The target was the AMED_5909 family protein from Allokutzneria.

Target sequence: MRVTTWSQAMGVRTLRDAHEAVRQLRPAPDAPLRDWRDFHERSAAVYTQVADVDRGHHHEALYWVNRDTERAHDFAQLIDRAIRGPR

Starting antibody Fv, numbered sequentially along each chain: VH: EVKLEESGGGLVQPGGSMKLSCVASGFEISNRFMNWVRQSPEKGLEWVAEIMRKYPGSGTHYAESVKGRFTISRDDSKSSVYLQMNNLRPEDTGIYYCTRQHHGQIKYWGQGTLVTVSA VL: DIVLTQSPASLAVSLGQRATISCRASESTDDDAGAELNWFQQKPGQPPKLLIYSTSMLASGVPARFSGSGSGTDFSLNIHPMEEDDIAMYFCQQHFQPPQTFGGGTKLEIK

All structures and binding effects described here were predicted by computation, not measured.

## Design 1

Light-chain F96→L/P98→N altered a phenylalanine that grazed target W64 and R67 and a proline resting against target Y63 and W64. Relative to the reference, initially the starting antibody, the predicted interaction was far weaker. No reliable pose emerged. Polar asparagine may have suited the aromatic patch poorly.

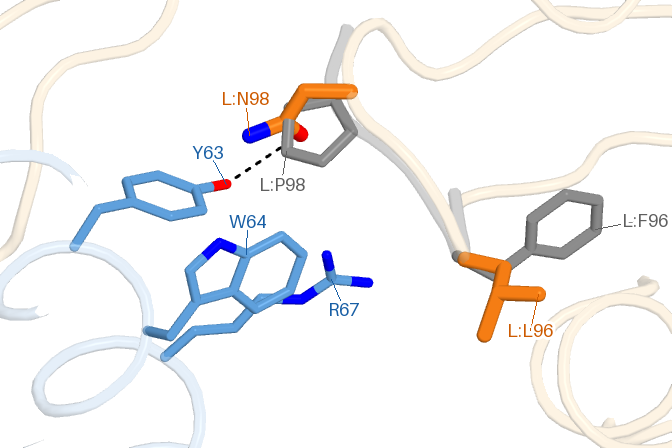
Light-chain F96→L/P98→N beside target Y63, W64 and R67, with old side chains gray, new ones orange and target residues blue. These views use one predicted model apiece and draw its polar contacts as dashes; the discussion ignores those that don't recur across predictions.

## Design 2

Heavy-chain M52→Q accompanied light-chain H95→Q. The methionine had lain against target Y63 and N66, and the histidine had formed a backbone hydrogen bond with target R67. The variant was predicted to bind less strongly than the reference. Its placement was uncertain, but glutamine may have been too polar to reproduce methionine's packing.

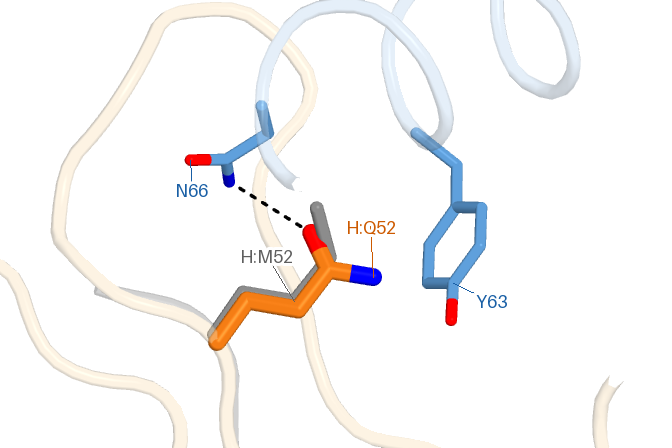
Heavy-chain M52→Q beside target Y63 and N66.

## Design 3

Heavy-chain N31→Y/F33→N was combined with light-chain P98→D. N31 had hydrogen-bonded to target H73, while F33 had contacted target Y63, N66, R67 and E70, sharing Y63 with the proline. Computed affinity fell far below the reference. The complex was poorly defined, possibly because two nonpolar contacts had become polar.

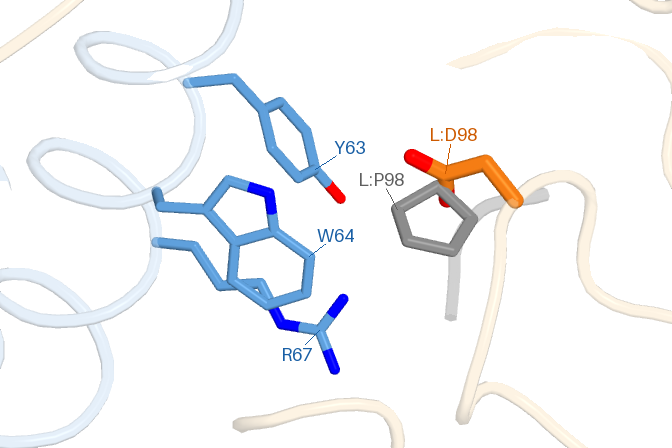
Light-chain P98→D, overlaid on the reference pose, with target Y63, W64 and R67.

## Design 4

Heavy-chain R32→Y replaced an arginine that formed a salt bridge with target D74 and a hydrogen bond with Q77, while light-chain F96→W enlarged a marginal contact. The pair greatly underperformed the reference in prediction. No dependable structure resulted, although tyrosine could not have retained the salt bridge.

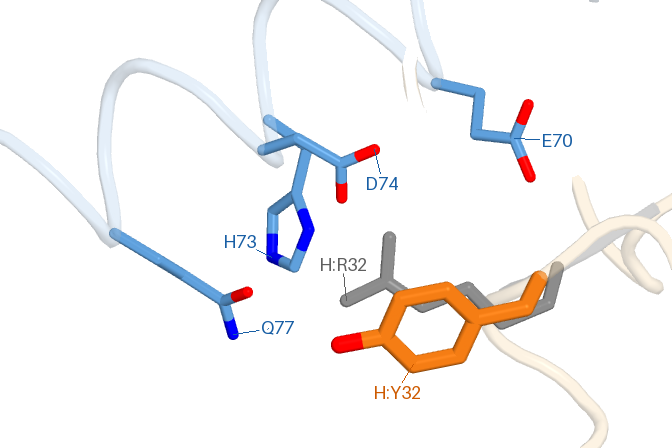
Heavy-chain R32→Y, overlaid on the reference pose, with target E70, H73, D74 and Q77.

## Design 5

Heavy-chain R32→Y recurred with light-chain S54→T, at a serine that only brushed target P29. The antibody ended up with far worse predicted binding and no settled orientation. The mutation shared with design 4 suggested, without proving, that positive charge near target D74 mattered.

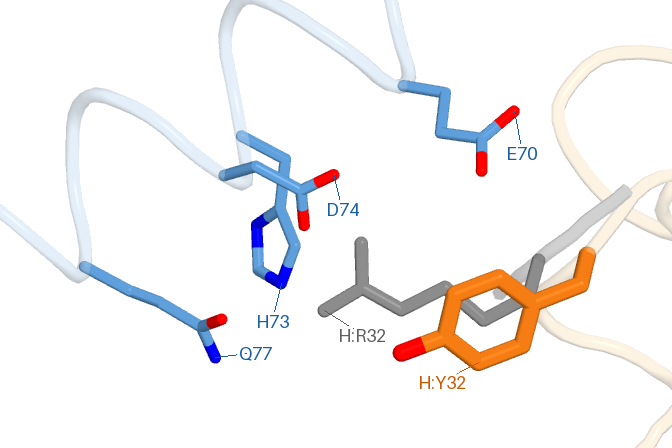
Heavy-chain R32→Y beside target E70, H73, D74 and Q77.

## Design 6

Heavy-chain F33→G/Y55→F changed the ring lying across target Y63, N66, R67 and E70 and a tyrosine touching target N66 and T69. These mutations severely undermined the modelled interaction, leaving its geometry unclear. Deleting a whole ring plausibly cost more than deleting a hydroxyl.

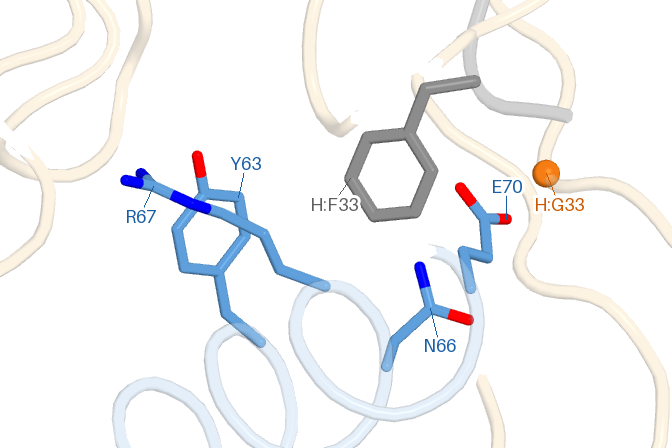
Heavy-chain F33→G beside target Y63, N66, R67 and E70.

## Design 7

Heavy-chain F33→R/R53→K accompanied light-chain P98→R. R53 had hydrogen-bonded to target N66 and T69, and the other two residues had touched target Y63. Relative to the reference, the predicted interaction was much weaker. No trustworthy pose was found, perhaps because the new arginines crowded or repelled target R67.

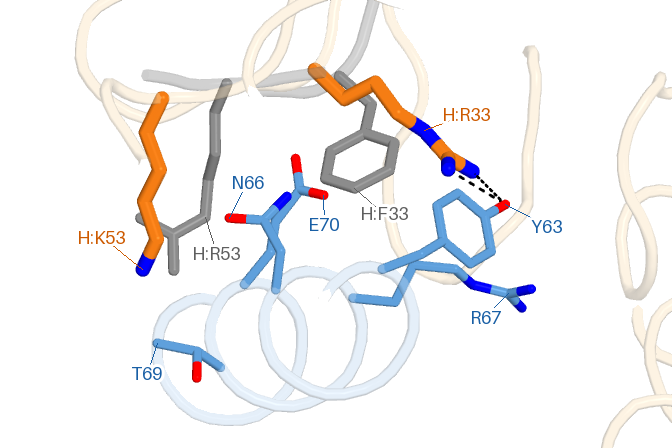
Heavy-chain F33→R/R53→K beside target Y63, N66, R67, T69 and E70.

## Design 8

Heavy-chain E50→L/M52→Y replaced a glutamate that skimmed target Y63 and the methionine against target Y63 and N66. The variant was expected to bind far less strongly than the reference. It could not be placed reliably, and a rigid ring may not have fitted where flexible methionine had.

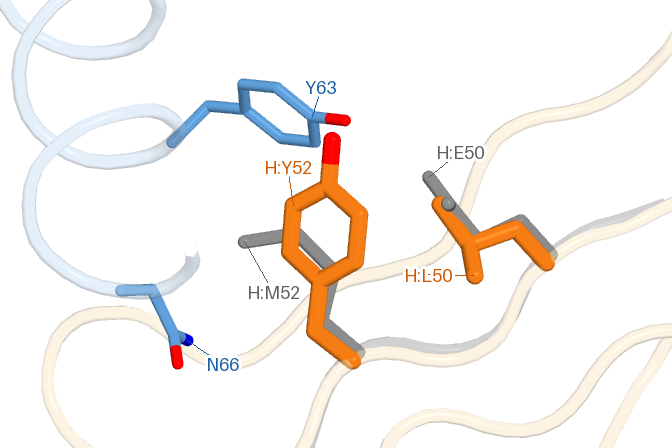
Heavy-chain E50→L/M52→Y, overlaid on the reference pose, with target Y63 and N66.

## Design 9

Heavy-chain R32→S/F33→I changed the partner of target D74 and the ring against target Y63 and E70, while light-chain S54→R lay near target P29. Computed affinity was left far lower, with no credible pose. Both the charge and the flat aromatic surface may have been missed.

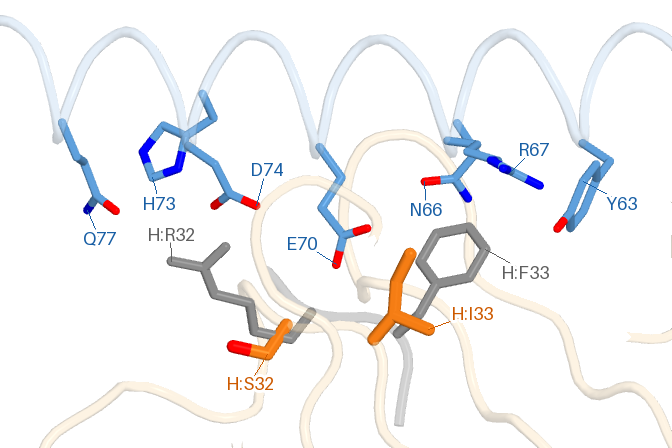
Heavy-chain R32→S/F33→I, overlaid on the reference pose, with target Y63, N66, R67, E70 and D74.

## Design 10

Heavy-chain H103→L was combined with light-chain D32→P/A33→Y. The histidine had rested on target R71 and F75, the aspartate had lacked a steady partner, and the alanine had scarcely reached target R26, P27 and P29. The set far outperformed the reference in prediction, and all three mutations were carried forward.

Light-chain Y33 now nestled among target F39, H40, W64, R67, D68 and R71, hydrogen-bonding to the side chain and backbone of D68. Light-chain P32 met target H19, V22 and W64 and made a backbone hydrogen bond with R26. Heavy-chain L103 lay against target D74 and F75, with a backbone hydrogen bond to D74. Elsewhere, heavy-chain R32 exchanged its bond to target Q77 for a salt bridge with E70, and light-chain D31 lost its bridge to target R23.

Tyrosine probably filled a partly aromatic pocket beyond alanine's reach, while proline may have stiffened the loop and leucine added nonpolar packing. Their individual contributions were not separated.

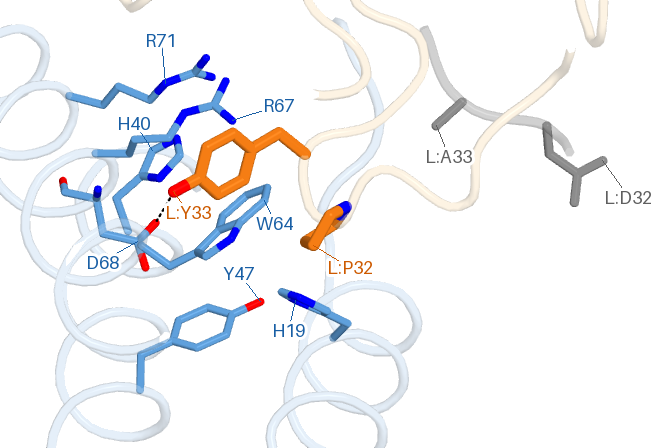
Light-chain D32→P/A33→Y, with the previous binder overlaid on the new pose, among target H19, H40, Y47, W64, R67, D68 and R71.

## Design 11

Heavy-chain R53→L/P56→L replaced an arginine that now only leaned on target T69 and a proline with a backbone hydrogen bond to target N66. The antibody ended up with far better predicted binding and became the reference.

L53 made a backbone hydrogen bond with target N66 and contacted T69 and E70, while L56 covered target N66 and T69. Heavy-chain Y55 shifted from target N66 to H73, and hydrogen bonds appeared from heavy-chain Q101 to target E70 and from light-chain H95 to target Y63. Together, the leucines may have seated the loop more snugly on the target helix.

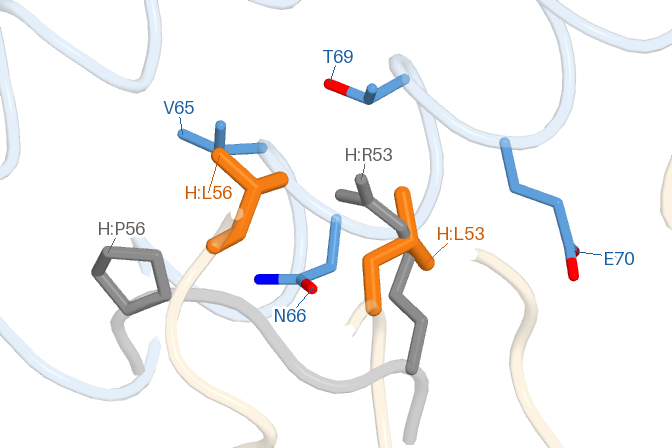
Heavy-chain R53→L/P56→L beside target V65, N66, T69 and E70.

## Design 12

Heavy-chain M52→G accompanied light-chain H95→N. The methionine had contacted target Y63 and N66, and the histidine had bonded to target Y63 and R67. The mutations undermined the modelled interaction. G52 hardly reached target N66, and N95 kept only the backbone bond to target R67, so lost packing around Y63 was a plausible cause.

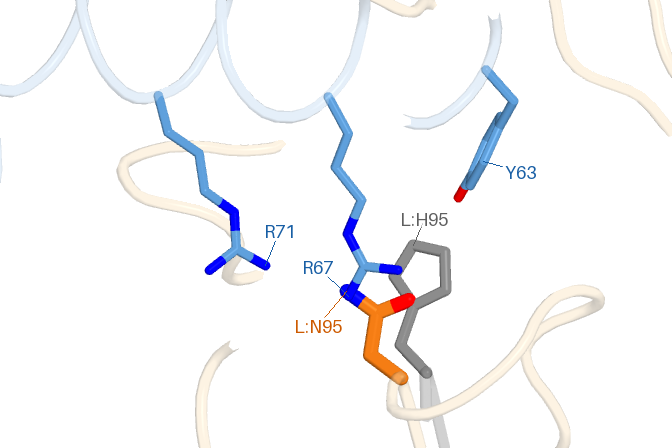
Light-chain H95→N beside target Y63, R67 and R71.

## Design 13

Heavy-chain Q101→T and light-chain D31→S changed residues that hydrogen-bonded to target E70 and, through the backbone, R26, respectively. The predicted interaction was neither clearly stronger nor weaker, and the reference was retained. Both bonds survived, suggesting that smaller polar residues sufficed.

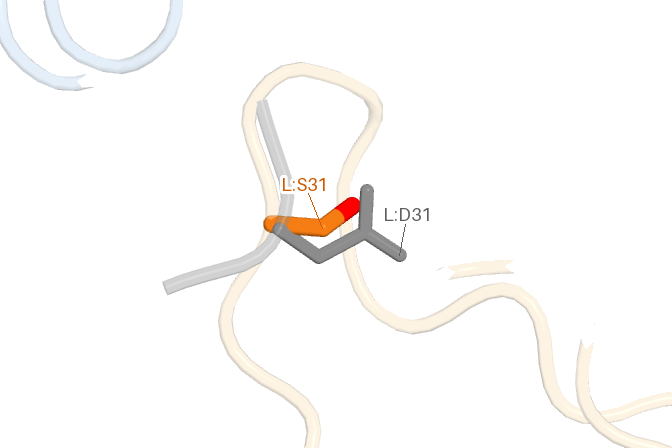
Light-chain D31→S, with no target residue near enough to be drawn.

## Design 14

Heavy-chain L53→F enlarged the residue against target T69 and E70, while light-chain E36→M replaced a glutamate salt-bridged to target R67 and R71. The variant was predicted to bind far less strongly than the reference. Its pose was unresolved, but unpaired target arginines or an oversized ring could have been responsible.

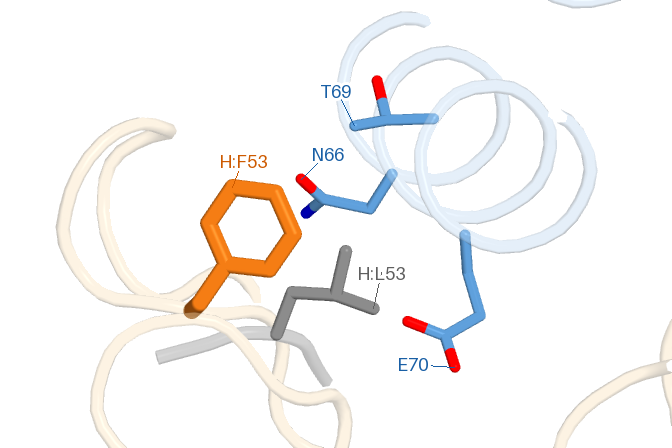
Heavy-chain L53→F beside target N66, T69 and E70.

## Design 15

Light-chain D31→S/P98→L altered the aspartate bonded to target R26 and the proline against target Y63. Computed affinity was left far lower. S31 now touched target W64 and L98 still met Y63, while light-chain D30 and heavy-chain Y55 lost their packing against target R23 and H73, respectively. Because D31→S had been tolerated in design 13, suspicion fell on losing proline's backbone constraint, although the contacts alone did not explain so large a drop.

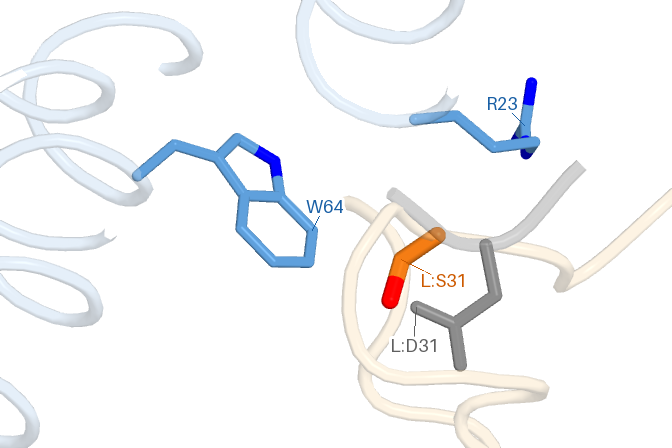
Light-chain D31→S beside target R23 and W64.

## Design 16

Heavy-chain L103→P accompanied light-chain Y33→F. The leucine had touched target D74, F75 and L78, and the tyrosine had hydrogen-bonded to target D68. In prediction, the pair fell far short of the reference and gave no reliable structure. Phenylalanine lacks the hydroxyl and proline the backbone NH, so either could have broken a polar anchor.

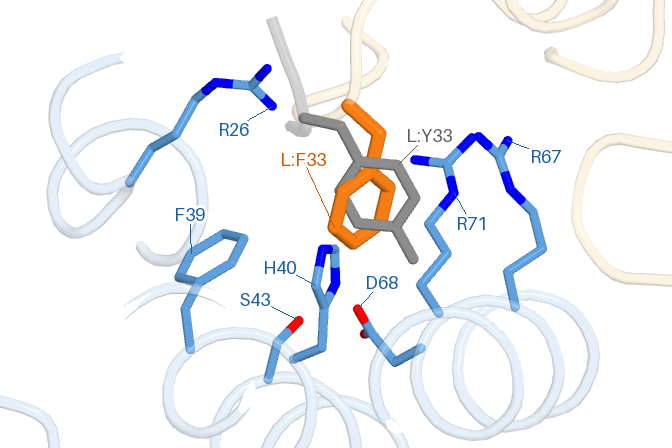
Light-chain Y33→F among target R26, F39, H40, S43, R67, D68 and R71.

## Design 17

Heavy-chain Q101→T was paired with light-chain H95→N, changing the hydrogen-bond partners of target E70 and Y63. Predicted binding ended up about as good as before, and the reference stood. T101 kept the bond to target E70, whereas N95 kept only its backbone bond to target R67. The histidine's other contacts thus seemed dispensable, pointing to heavy-chain M52→G as the likelier liability in design 12.

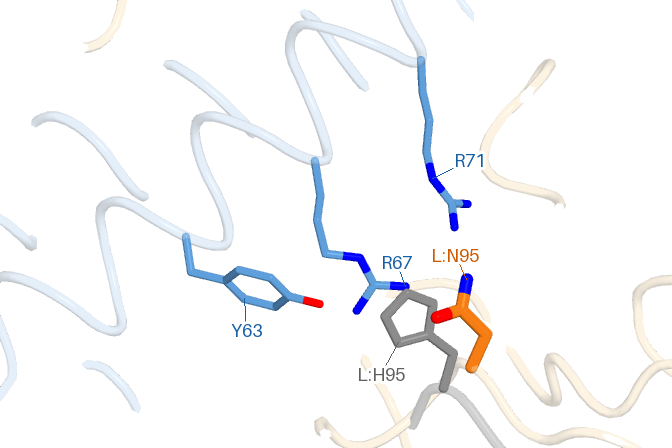
Light-chain H95→N beside target Y63, R67 and R71.

## Design 18

Heavy-chain L53→T/L103→S replaced one leucine against target T69 and E70 and another against target D74, F75 and L78. The modelled interaction was severely undermined, and no clear pose remained. Small polar side chains probably could not cover the same surfaces.

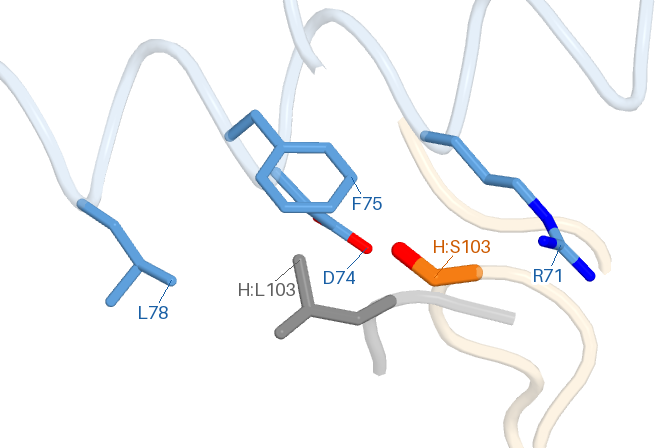
Heavy-chain L103→S, overlaid on the reference pose, with target R71, D74, F75 and L78.

## What the predictions favored

Design 11 was the best overall, with far better predicted binding than the start. It carried heavy-chain R53→L/P56→L/H103→L and light-chain D32→P/A33→Y.

Final sequence: VH: EVKLEESGGGLVQPGGSMKLSCVASGFEISNRFMNWVRQSPEKGLEWVAEIMLKYLGSGTHYAESVKGRFTISRDDSKSSVYLQMNNLRPEDTGIYYCTRQHLGQIKYWGQGTLVTVSA VL: DIVLTQSPASLAVSLGQRATISCRASESTDDPYGAELNWFQQKPGQPPKLLIYSTSMLASGVPARFSGSGSGTDFSLNIHPMEEDDIAMYFCQQHFQPPQTFGGGTKLEIK

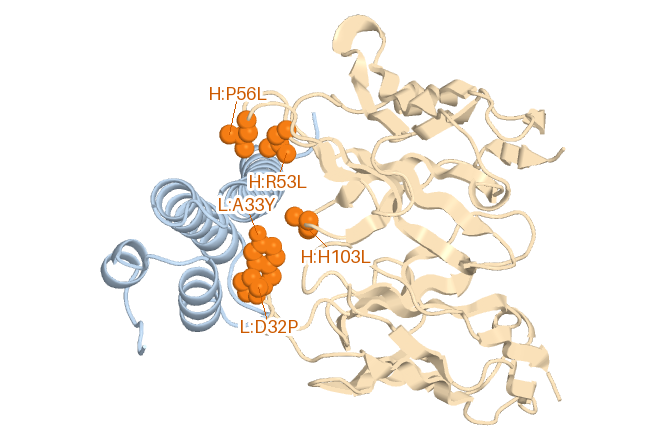
The final complex, with the target pale blue, the binder pale orange and the mutated side chains as orange spheres.

In the heavy chain, the predictions favored nonpolar coverage of the target helix from Y63 to L78, supplied by aromatic F33, flexible M52 and leucines at 53, 56 and 103. Opposite charges complemented this packing, with heavy-chain R32 facing target E70 and D74, and light-chain E36 facing target R67 and R71. In the light chain, they also favored a tyrosine at 33 to reach target D68, and prolines at 32 and 98 against target W64 and Y63, respectively.

Smaller polar residues were tolerated at heavy-chain 101 and, in some combinations, at light-chain 31 and 95. Because mutations always came in groups, these assignments remained inferences. Overall, the predictions argued against neutralizing the salt bridges on the helix, replacing the two light-chain prolines, or making the packing residues small, polar or much bulkier.